# A helical minibinder on the surface of GreA

The surface of transcription elongation factor GreA covered by this binder was mostly helical, with exposed leucines, isoleucines and aromatic rings lying among charged side chains. The binder, 75 residues long, laid three helices across it.

Target sequence: MDKRSLLGRIVKIYPAIQALISGEATTSEDRGLLVSWDSLLRRRSEYTELVQKKIPENSKEIAVARSYGDLRENHEYKAAKEMQKILMKRKAELEMDLTRARGTDFADVSTSSVNPGTRVRVKELSQQKDEIYTILGAWDSDPESGIISYLSPFAKNLISKSVGDTFEMTQDHEVRKYLIESIEPHQHTFKHAGLHEDDAEDATPAVGQEVQA

Starting binder sequence: QFHLSEKEKEFFQDIAIKLSQILDYIDARDRGEASEYTEEEIEIIADAFFIDLKIAQNNEAMGSLLEELFEKLLQ

Computed backbone of the complex, before any changes:
């Protein structure tokens, strides 16, 4: 691959480089699947290990197995080729995930309404039960922690609503009505600075106590 | 101009490293010299580099830093 071919590929992926070369800026377009930056980086790290370590080691195993000329080589060769198929499938899955995802720290989230990156307290009105949901990205669901994806049906009913709004959902063949009691940021406004400021004197009780208000 | 987390800065440094590795390989090949990497190894680095560019394309904060990187490399 020569430098001109490399530059051509770069421009196809990131057209803003063409504007940089010409001295003009381009506008960005909203796209992709919203995910936490941490979840995206974990998949990127898995991709790196896969292509830099696992796939090359599998290729060496295939070559060694092929160099044998007996029954043992046939068993090892077949196993290595089957592993190659598994690794190549995973590579394609990770490439698709990584290229369609938009990473975010959810650091600058408006709380005037429910948005991805907010923690929402709701009251289920028939039982008068408080429930807390944290709405994050497509790869960030953790039901045990009350974290749901912004794409989930429940989160879709919450998005864009404000404190005091109600909504209904059918769960377990029952219609349940909910009241939105509070909206707060999932994380503090210092997250993107990277200087342990994501908890820089987060000891301000307002974050934890404001959930109750 | 843009505020980047330490993770975003590290990601960006990784992109720059991969690009430098690819360019060094191309320069060595064009001079008929031995490279630190085999062709297979550099193709793996290039594929990962283009995945990283796609990731950055989806992140507006990284756009300006990528443009600055490529300006330096076009000099």
């Amino acid at each position: 691959m020569d430098k001109r071919s490399l530059l051509g590929r770069i421009v196809k992926i990131y057209p803003a480089i063409q504007a940089l070369i010409s001295g003009e800026a381009t506008t960005s377009e909203d796209r992709g699947l919203l995910v936490s930056w941490d979840s995206l980086l974990r998949r990127r790290s898995e991709y790196t290990e896969l292509v830099q370590k696992k796939i090359p080691e599998n290729s060496k195993e295939i070559a060694v197995a092929r160099s044998y000329g007996d029954l043992r080589e046939n068993h090892e060769y077949k196993a290595a080729k089957e592993m190659q198929k598994i690794l190549m499938k995973r590579k394609a899955e990770l490439e698709m995930d990584l290229t369609r995802a938009r990473g975010t720290d959810f650091a600058d989230v408006s709380t005037s309404s429910v948005n991805p990156g907010t923690r929402v307290r709701v009251k289920e009105l028939s039982q008068q039960k408080d429930e807390i949901y944290t709405i994050l990205g497509a790869w960030d669901s953790d039901p045990e922690s009350g974290i749901i994806s912004y794409l989930s049906p429940f989160a879709k009913n919450l998005i864009s609503k404000s404190v005091g709004d109600t909504f209904e959902m059918t769960q377990d063949h029952e219609v349940r009505k909910y009241l939105i009691e509070s909206i707060e940021p999932h994380q503090h406004t210092f997250k993107h600075a990277g200087l342990h400021e994501d908890d820089a004197e987060d000891a301000t009780p307002a974050v934890g106590q404001e959930v109750q208000a | 101009q843009f505020h980047l987390s330490e993770k975003e800065k590290e990601f960006f440094q990784d992109i720059a490293i991969k690009l430098s590795q690819i360019l060094d390989y191309i320069d060595a090949r064009d001079r008929g010299e031995a490279s630190e990497y085999t062709e297979e190894e550099i193709e793996i680095i290039a594929d990962a580099f283009f995945i990283d560019l796609k990731i950055a394309q989806n992140n507006e904060a990284m756009g300006s830093l990528l443009e600055e990187l490529f300006e330096k490399l076009l000099q």

Every structure and every shift in binding described here came from calculation, not measurement. Each trial was compared with the baseline, the best design up to that point.

## The central helix and its neighbors

The first trial made D52E+K54P in helix 2. The binder's Asp52 had formed a salt bridge with target Arg44, and its Lys54 had rested against target Ile13 and Thr99. Predicted affinity decreased sharply, and the binder could no longer be placed reliably. Proline lacks the backbone NH that a helix needs, making it a plausible cause, but the longer glutamate may also have suited the salt bridge poorly.

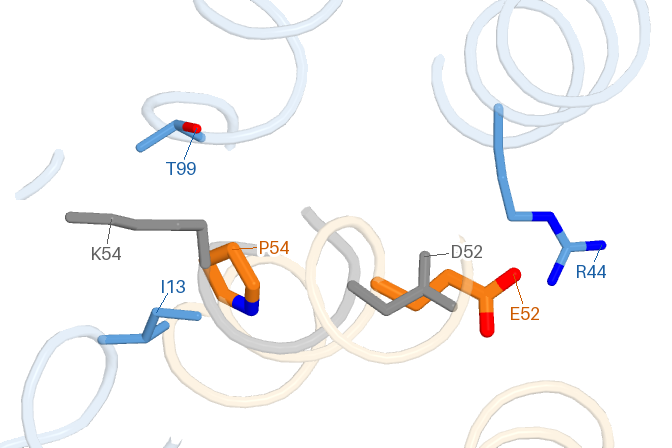
D52E+K54P near target Ile13, Arg44 and Thr99, with old side chains in gray, new ones in orange and target residues in blue. Each close-up shows one of several predicted models, with close polar atoms joined by dashes; only those that persist from model to model count as bonds in the text.

F11L+M62F altered the flanking helices, where binder Phe11 had touched target Arg44 and binder Met62 had touched target Trp37. Computed binding stayed about level, and the pair was set aside. Leu11 met target Trp37, whereas Phe62 only grazed target Tyr14. A few contacts appeared elsewhere, so gains and losses may have cancelled.

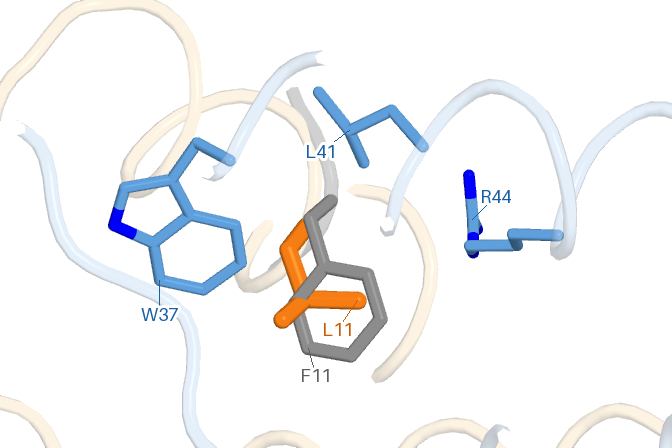
F11L beside target Trp37, Leu41 and Arg44.

I55W+G63L enlarged two binder residues: Ile55, which had nestled against target Trp37 and Leu98, and Gly63, whose backbone had hydrogen-bonded to target Tyr14. The calculation strongly disfavored the pair and gave no dependable arrangement of the complex. Tryptophan may have been too bulky for the space isoleucine filled, though its effect could not be separated from the leucine's.

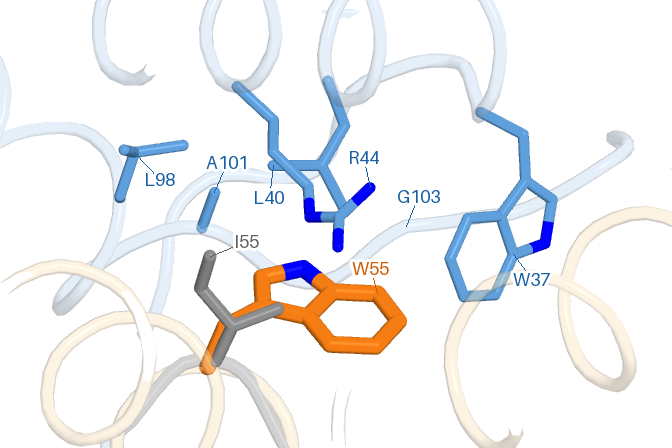
I55W among target Trp37, Leu40, Arg44 and Leu98.

I51V removed one carbon from a binder side chain that had lain against target Tyr47, Glu95 and Leu98. Computed binding went down. Valine still reached the tyrosine and leucine but lost the glutamate, which suggested that isoleucine's extra length filled useful space in this design.

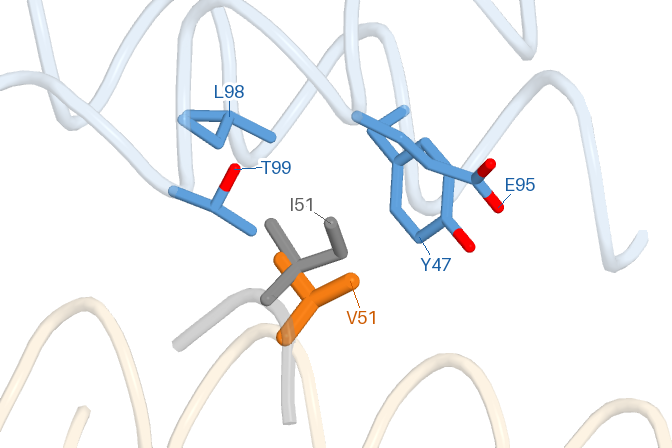
I51V facing target Tyr47, Glu95 and Leu98.

D52W put a large aromatic ring in place of the aspartate paired with target Arg44. The modelled interface deteriorated badly. The binder adopted a different pose, in which its Trp52 made no consistent contact with the target. Lost charge pairing, added bulk or both could have been responsible. The starting design remained the baseline.

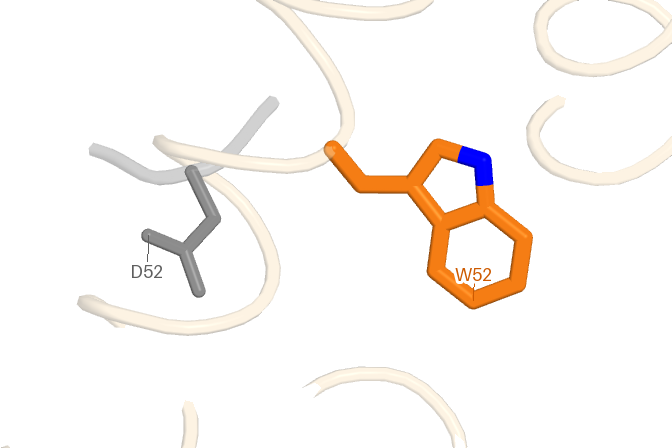
D52W, with the old binder laid onto the new pose and no target residue near enough to draw.

## The patch around target Tyr47 and Val51

A48I changed a helix 2 alanine that had only brushed target Tyr47. Predicted affinity increased, and this design became the baseline. The binder's new Ile48 settled against target Tyr47, Thr48, Val51 and Gln52. A branched hydrocarbon probably buried surface that alanine had been too short to cover.

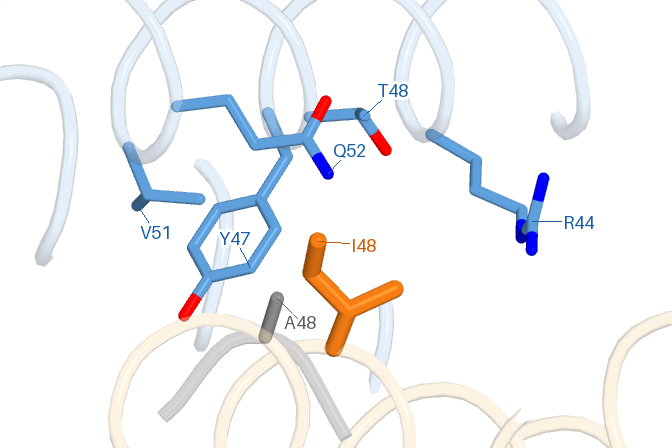
A48I opposite target Tyr47, Thr48, Val51 and Gln52.

I48Y+E67T exchanged that isoleucine for tyrosine and shortened binder Glu67, which had leaned on target Leu20. The combination was computed to be unfavorable. Tyr48 kept the same target neighbors, reached Arg44 as well and hydrogen-bonded to Gln52, while Thr67 still touched target Leu20. However, binder Asp14 lost its salt bridge to target Arg44, and binder Ile44 came away from target Val51 and Gln52. The ring may have gained its contacts at its neighbors' expense, although E67T could have shared the blame.

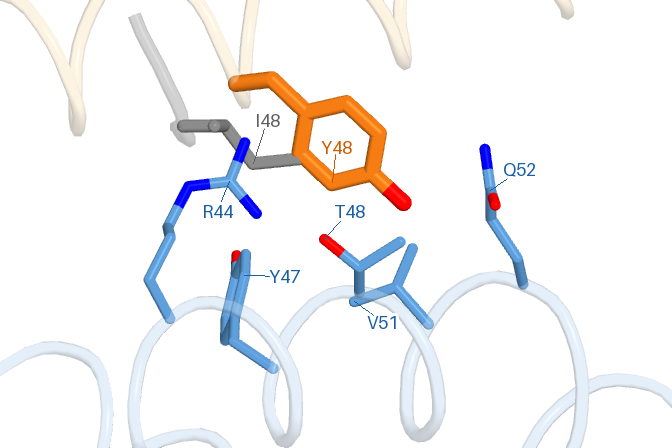
I48Y with target Arg44, Tyr47, Val51 and Gln52.

## Between target Tyr14 and Trp37

Q57N shortened a binder glutamine that, in this baseline, made only glancing contact with target Thr26. Predicted affinity was essentially unchanged, so the baseline stood. Asn57 hydrogen-bonded to the backbone of target Ile13 and lay against target Tyr14, and binder Leu53 also reached that isoleucine. Binder Glu67 lost touch with target Leu20, perhaps offsetting those gains.

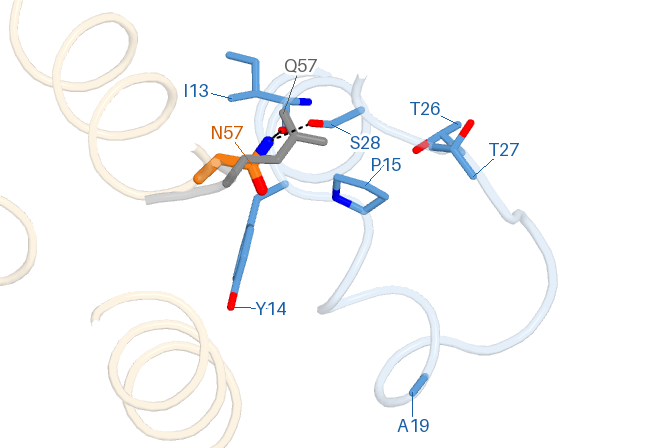
Q57N near target Ile13, Tyr14 and Thr26.

Q57N+M62F replaced the same glutamine together with the binder methionine that sat on target Trp37. The calculation favored the pair, and both changes joined A48I in the baseline. Asn57 repeated its contacts with target Ile13 and Tyr14, Phe62 rested on target Trp37, and binder Asn59 gained a hydrogen bond to the backbone of target Gly103. Q57N had not helped alone, nor had M62F alongside F11L, so the benefit may have depended on seating both sides of the turn between helices 2 and 3.

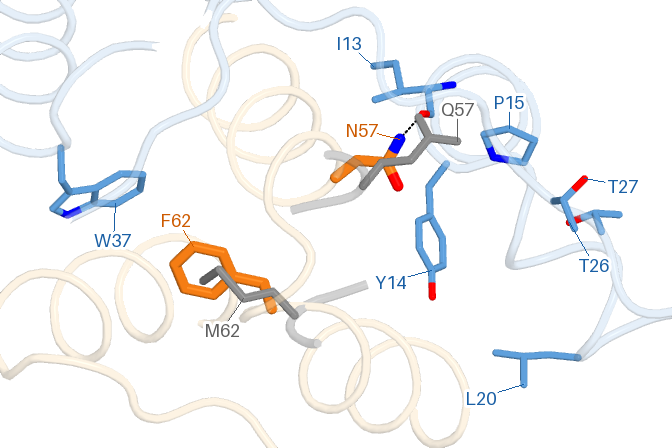
Q57N+M62F with target Ile13, Tyr14 and Trp37.

E60P changed the first residue of helix 3, a glutamate lying close to the like charge of target Asp30. Computed binding hardly moved, and the change was not kept. Pro60 removed that pairing and touched target Arg102. Proline is often tolerated at the start of a helix, and the repulsion it relieved was probably weak.

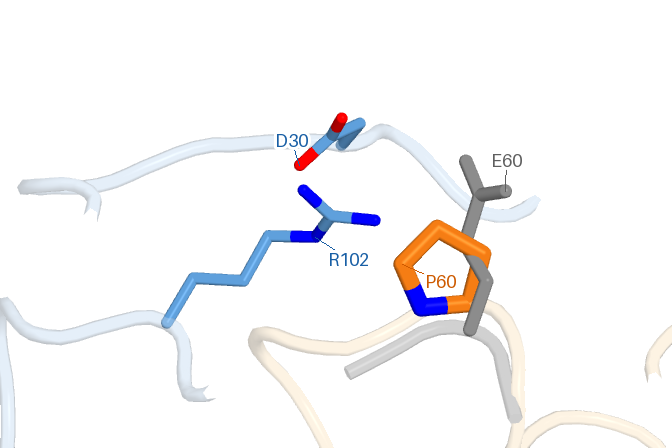
E60P near target Asp30 and Arg102.

## The flanks of helix 2 and the start of helix 3

F50Y+I51V altered adjacent binder residues: Phe50 had covered target Leu6, Arg9 and Ile13, and Ile51 had met target Tyr47, Glu95 and Leu98. The pair was computed to be roughly neutral and was left behind. Tyr50 held no stable target contact, Val51 again lost target Glu95, and binder Asp47 lay near that glutamate's like charge. The contacts did not explain why this cost so little.

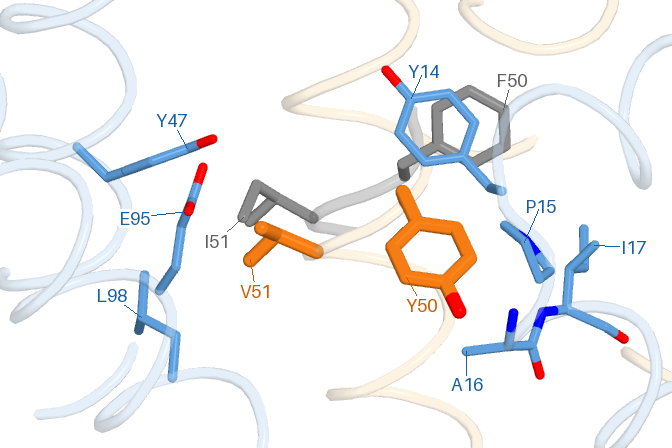
F50Y+I51V with target Tyr14, Ile17, Tyr47, Glu95 and Leu98.

I51V+L66M trimmed the same isoleucine and replaced binder Leu66, a neighbor of target Tyr14. The modelled interface neither improved nor deteriorated appreciably, leaving the baseline in place. Met66 stayed on that tyrosine, Val51 fell short of target Glu95, and binder Leu74 regained a contact with target Leu7. Valine's earlier penalty may have been masked by the accompanying change or by the different baseline.

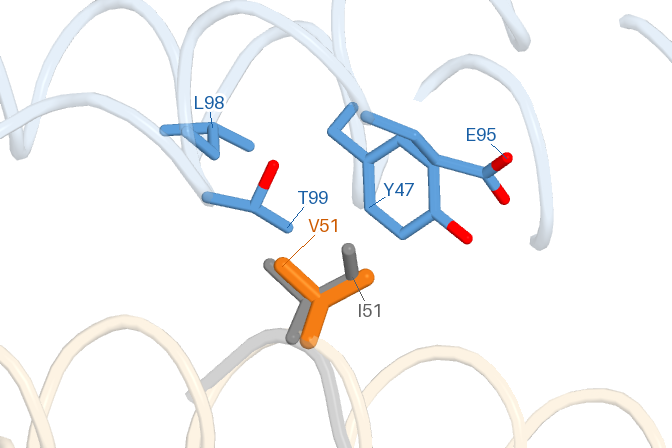
I51V beside target Tyr47, Glu95, Leu98 and Thr99.

K54R swapped one long, positive side chain for another where the binder met target Ile13 and Thr99. Predicted affinity held steady, and lysine was retained. Arginine preserved both contacts while approaching the like charge of target Arg31. The hydrocarbon stem common to both residues was probably what this site used.

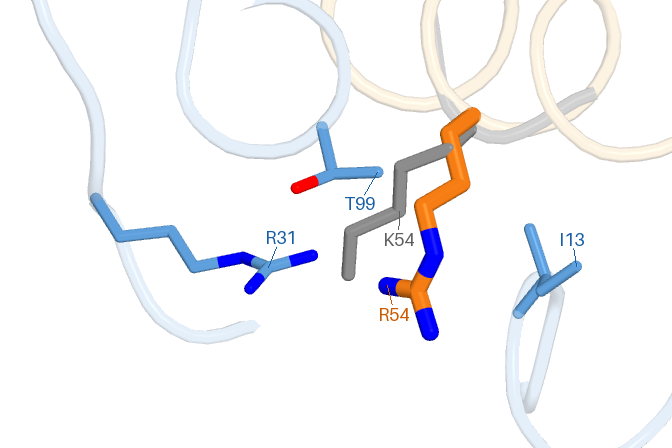
K54R among target Ile13, Arg31 and Thr99.

F50Y+E60P revisited the binder ring on target Leu6, Arg9 and Ile13, along with the glutamate near target Asp30. The calculation showed no clear preference, so neither was adopted. This time Tyr50 kept phenylalanine's contacts, and binder Asn59 and Pro60 both touched target Arg102. The added hydroxyl seemed to be tolerated without contributing much.

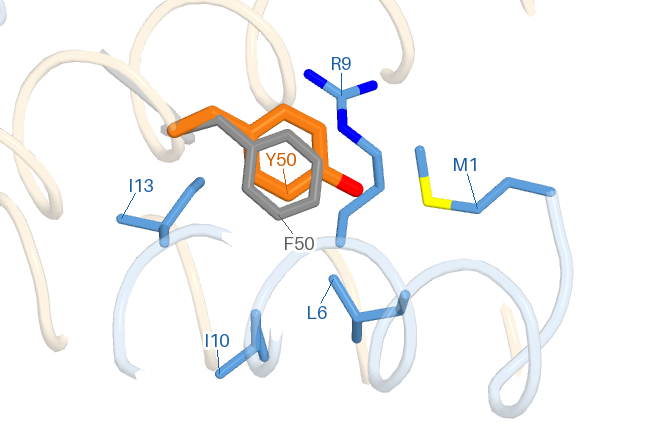
F50Y next to target Leu6, Arg9, Ile10 and Ile13.

K54R+E60P combined changes to the lysine on target Ile13 and Thr99 and the glutamate near target Asp30. Computed binding was much as before, and the baseline stayed. Arg54 retained lysine's partners and Pro60 met target Arg102. These individually neutral changes apparently did nothing to reinforce each other.

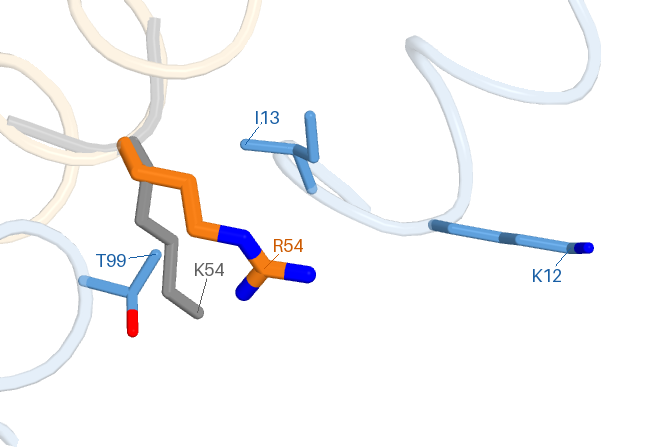
K54R alongside target Lys12, Ile13 and Thr99.

G63K gave a long side chain to a helix 3 position that now scarcely reached target Tyr14. Predicted affinity remained about the same, and glycine was kept. Lys63 likewise only skimmed the tyrosine, while binder Asp27 lost its salt bridge to target Lys3 and binder Glu67 left target Leu20. The lysine probably pointed toward solvent, suggesting that glycine was not essential there.

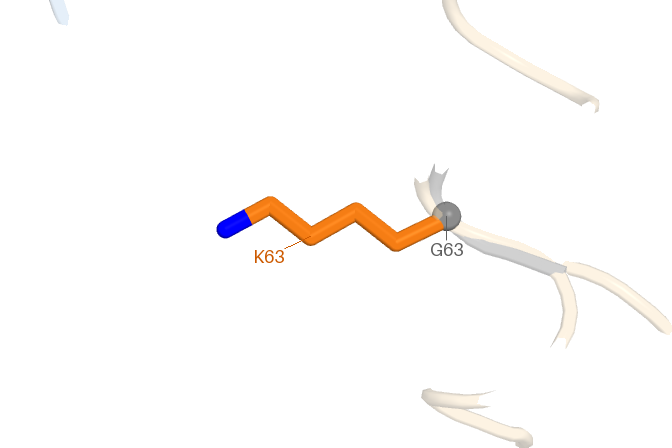
G63K, with no target residue close enough to draw.

## The interface as a whole

The best design carried A48I+Q57N+M62F. Its predicted affinity exceeded that of the starting design, and its interface was modelled with confidence.

Final binder sequence: QFHLSEKEKEFFQDIAIKLSQILDYIDARDRGEASEYTEEEIEIIADIFFIDLKIANNNEAFGSLLEELFEKLLQ

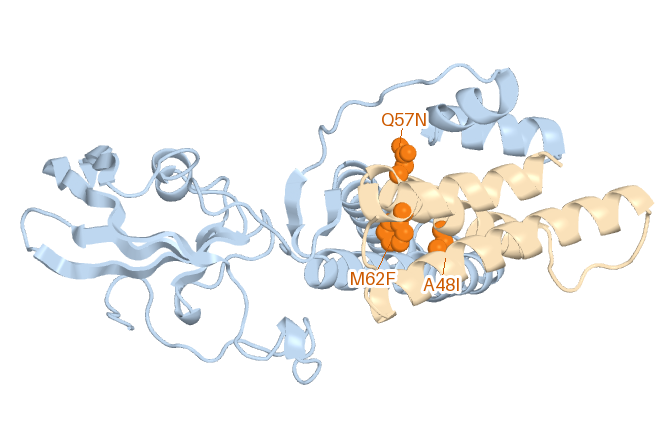
The final complex, with the target in pale blue, the binder in pale orange and the side chains that differ from the start as orange spheres.

Against this surface, the predictions favored a central helix bearing medium-sized, branched hydrophobic side chains: binder Ile48 at the patch around target Val51, Ile51 against target Tyr47 and Leu98, and Ile55 against target Trp37 and Leu98. Binder Asp52 and Asp14 supplied negative partners for target Arg44. Near the turn into helix 3, the calculation favored a short amide at binder position 57, reaching the backbone of target Ile13, together with an aromatic ring at position 62 on target Trp37. Binder Phe49, Leu53, Phe70 and Leu74 covered the hydrophobic stretch from target Ile10 to Ile21, though no trial tested them.

The predictions tolerated, without rewarding, tyrosine at binder position 50, arginine at 54, proline at 60, lysine at 63 and methionine at 66. They argued against tryptophan at 52 and gave no reason to shorten Ile51. On the less certain evidence of paired changes, they also discouraged proline within helix 2, glutamate at 52, leucine at 63, threonine at 67, and large aromatic rings in place of the isoleucines at 48 and 55.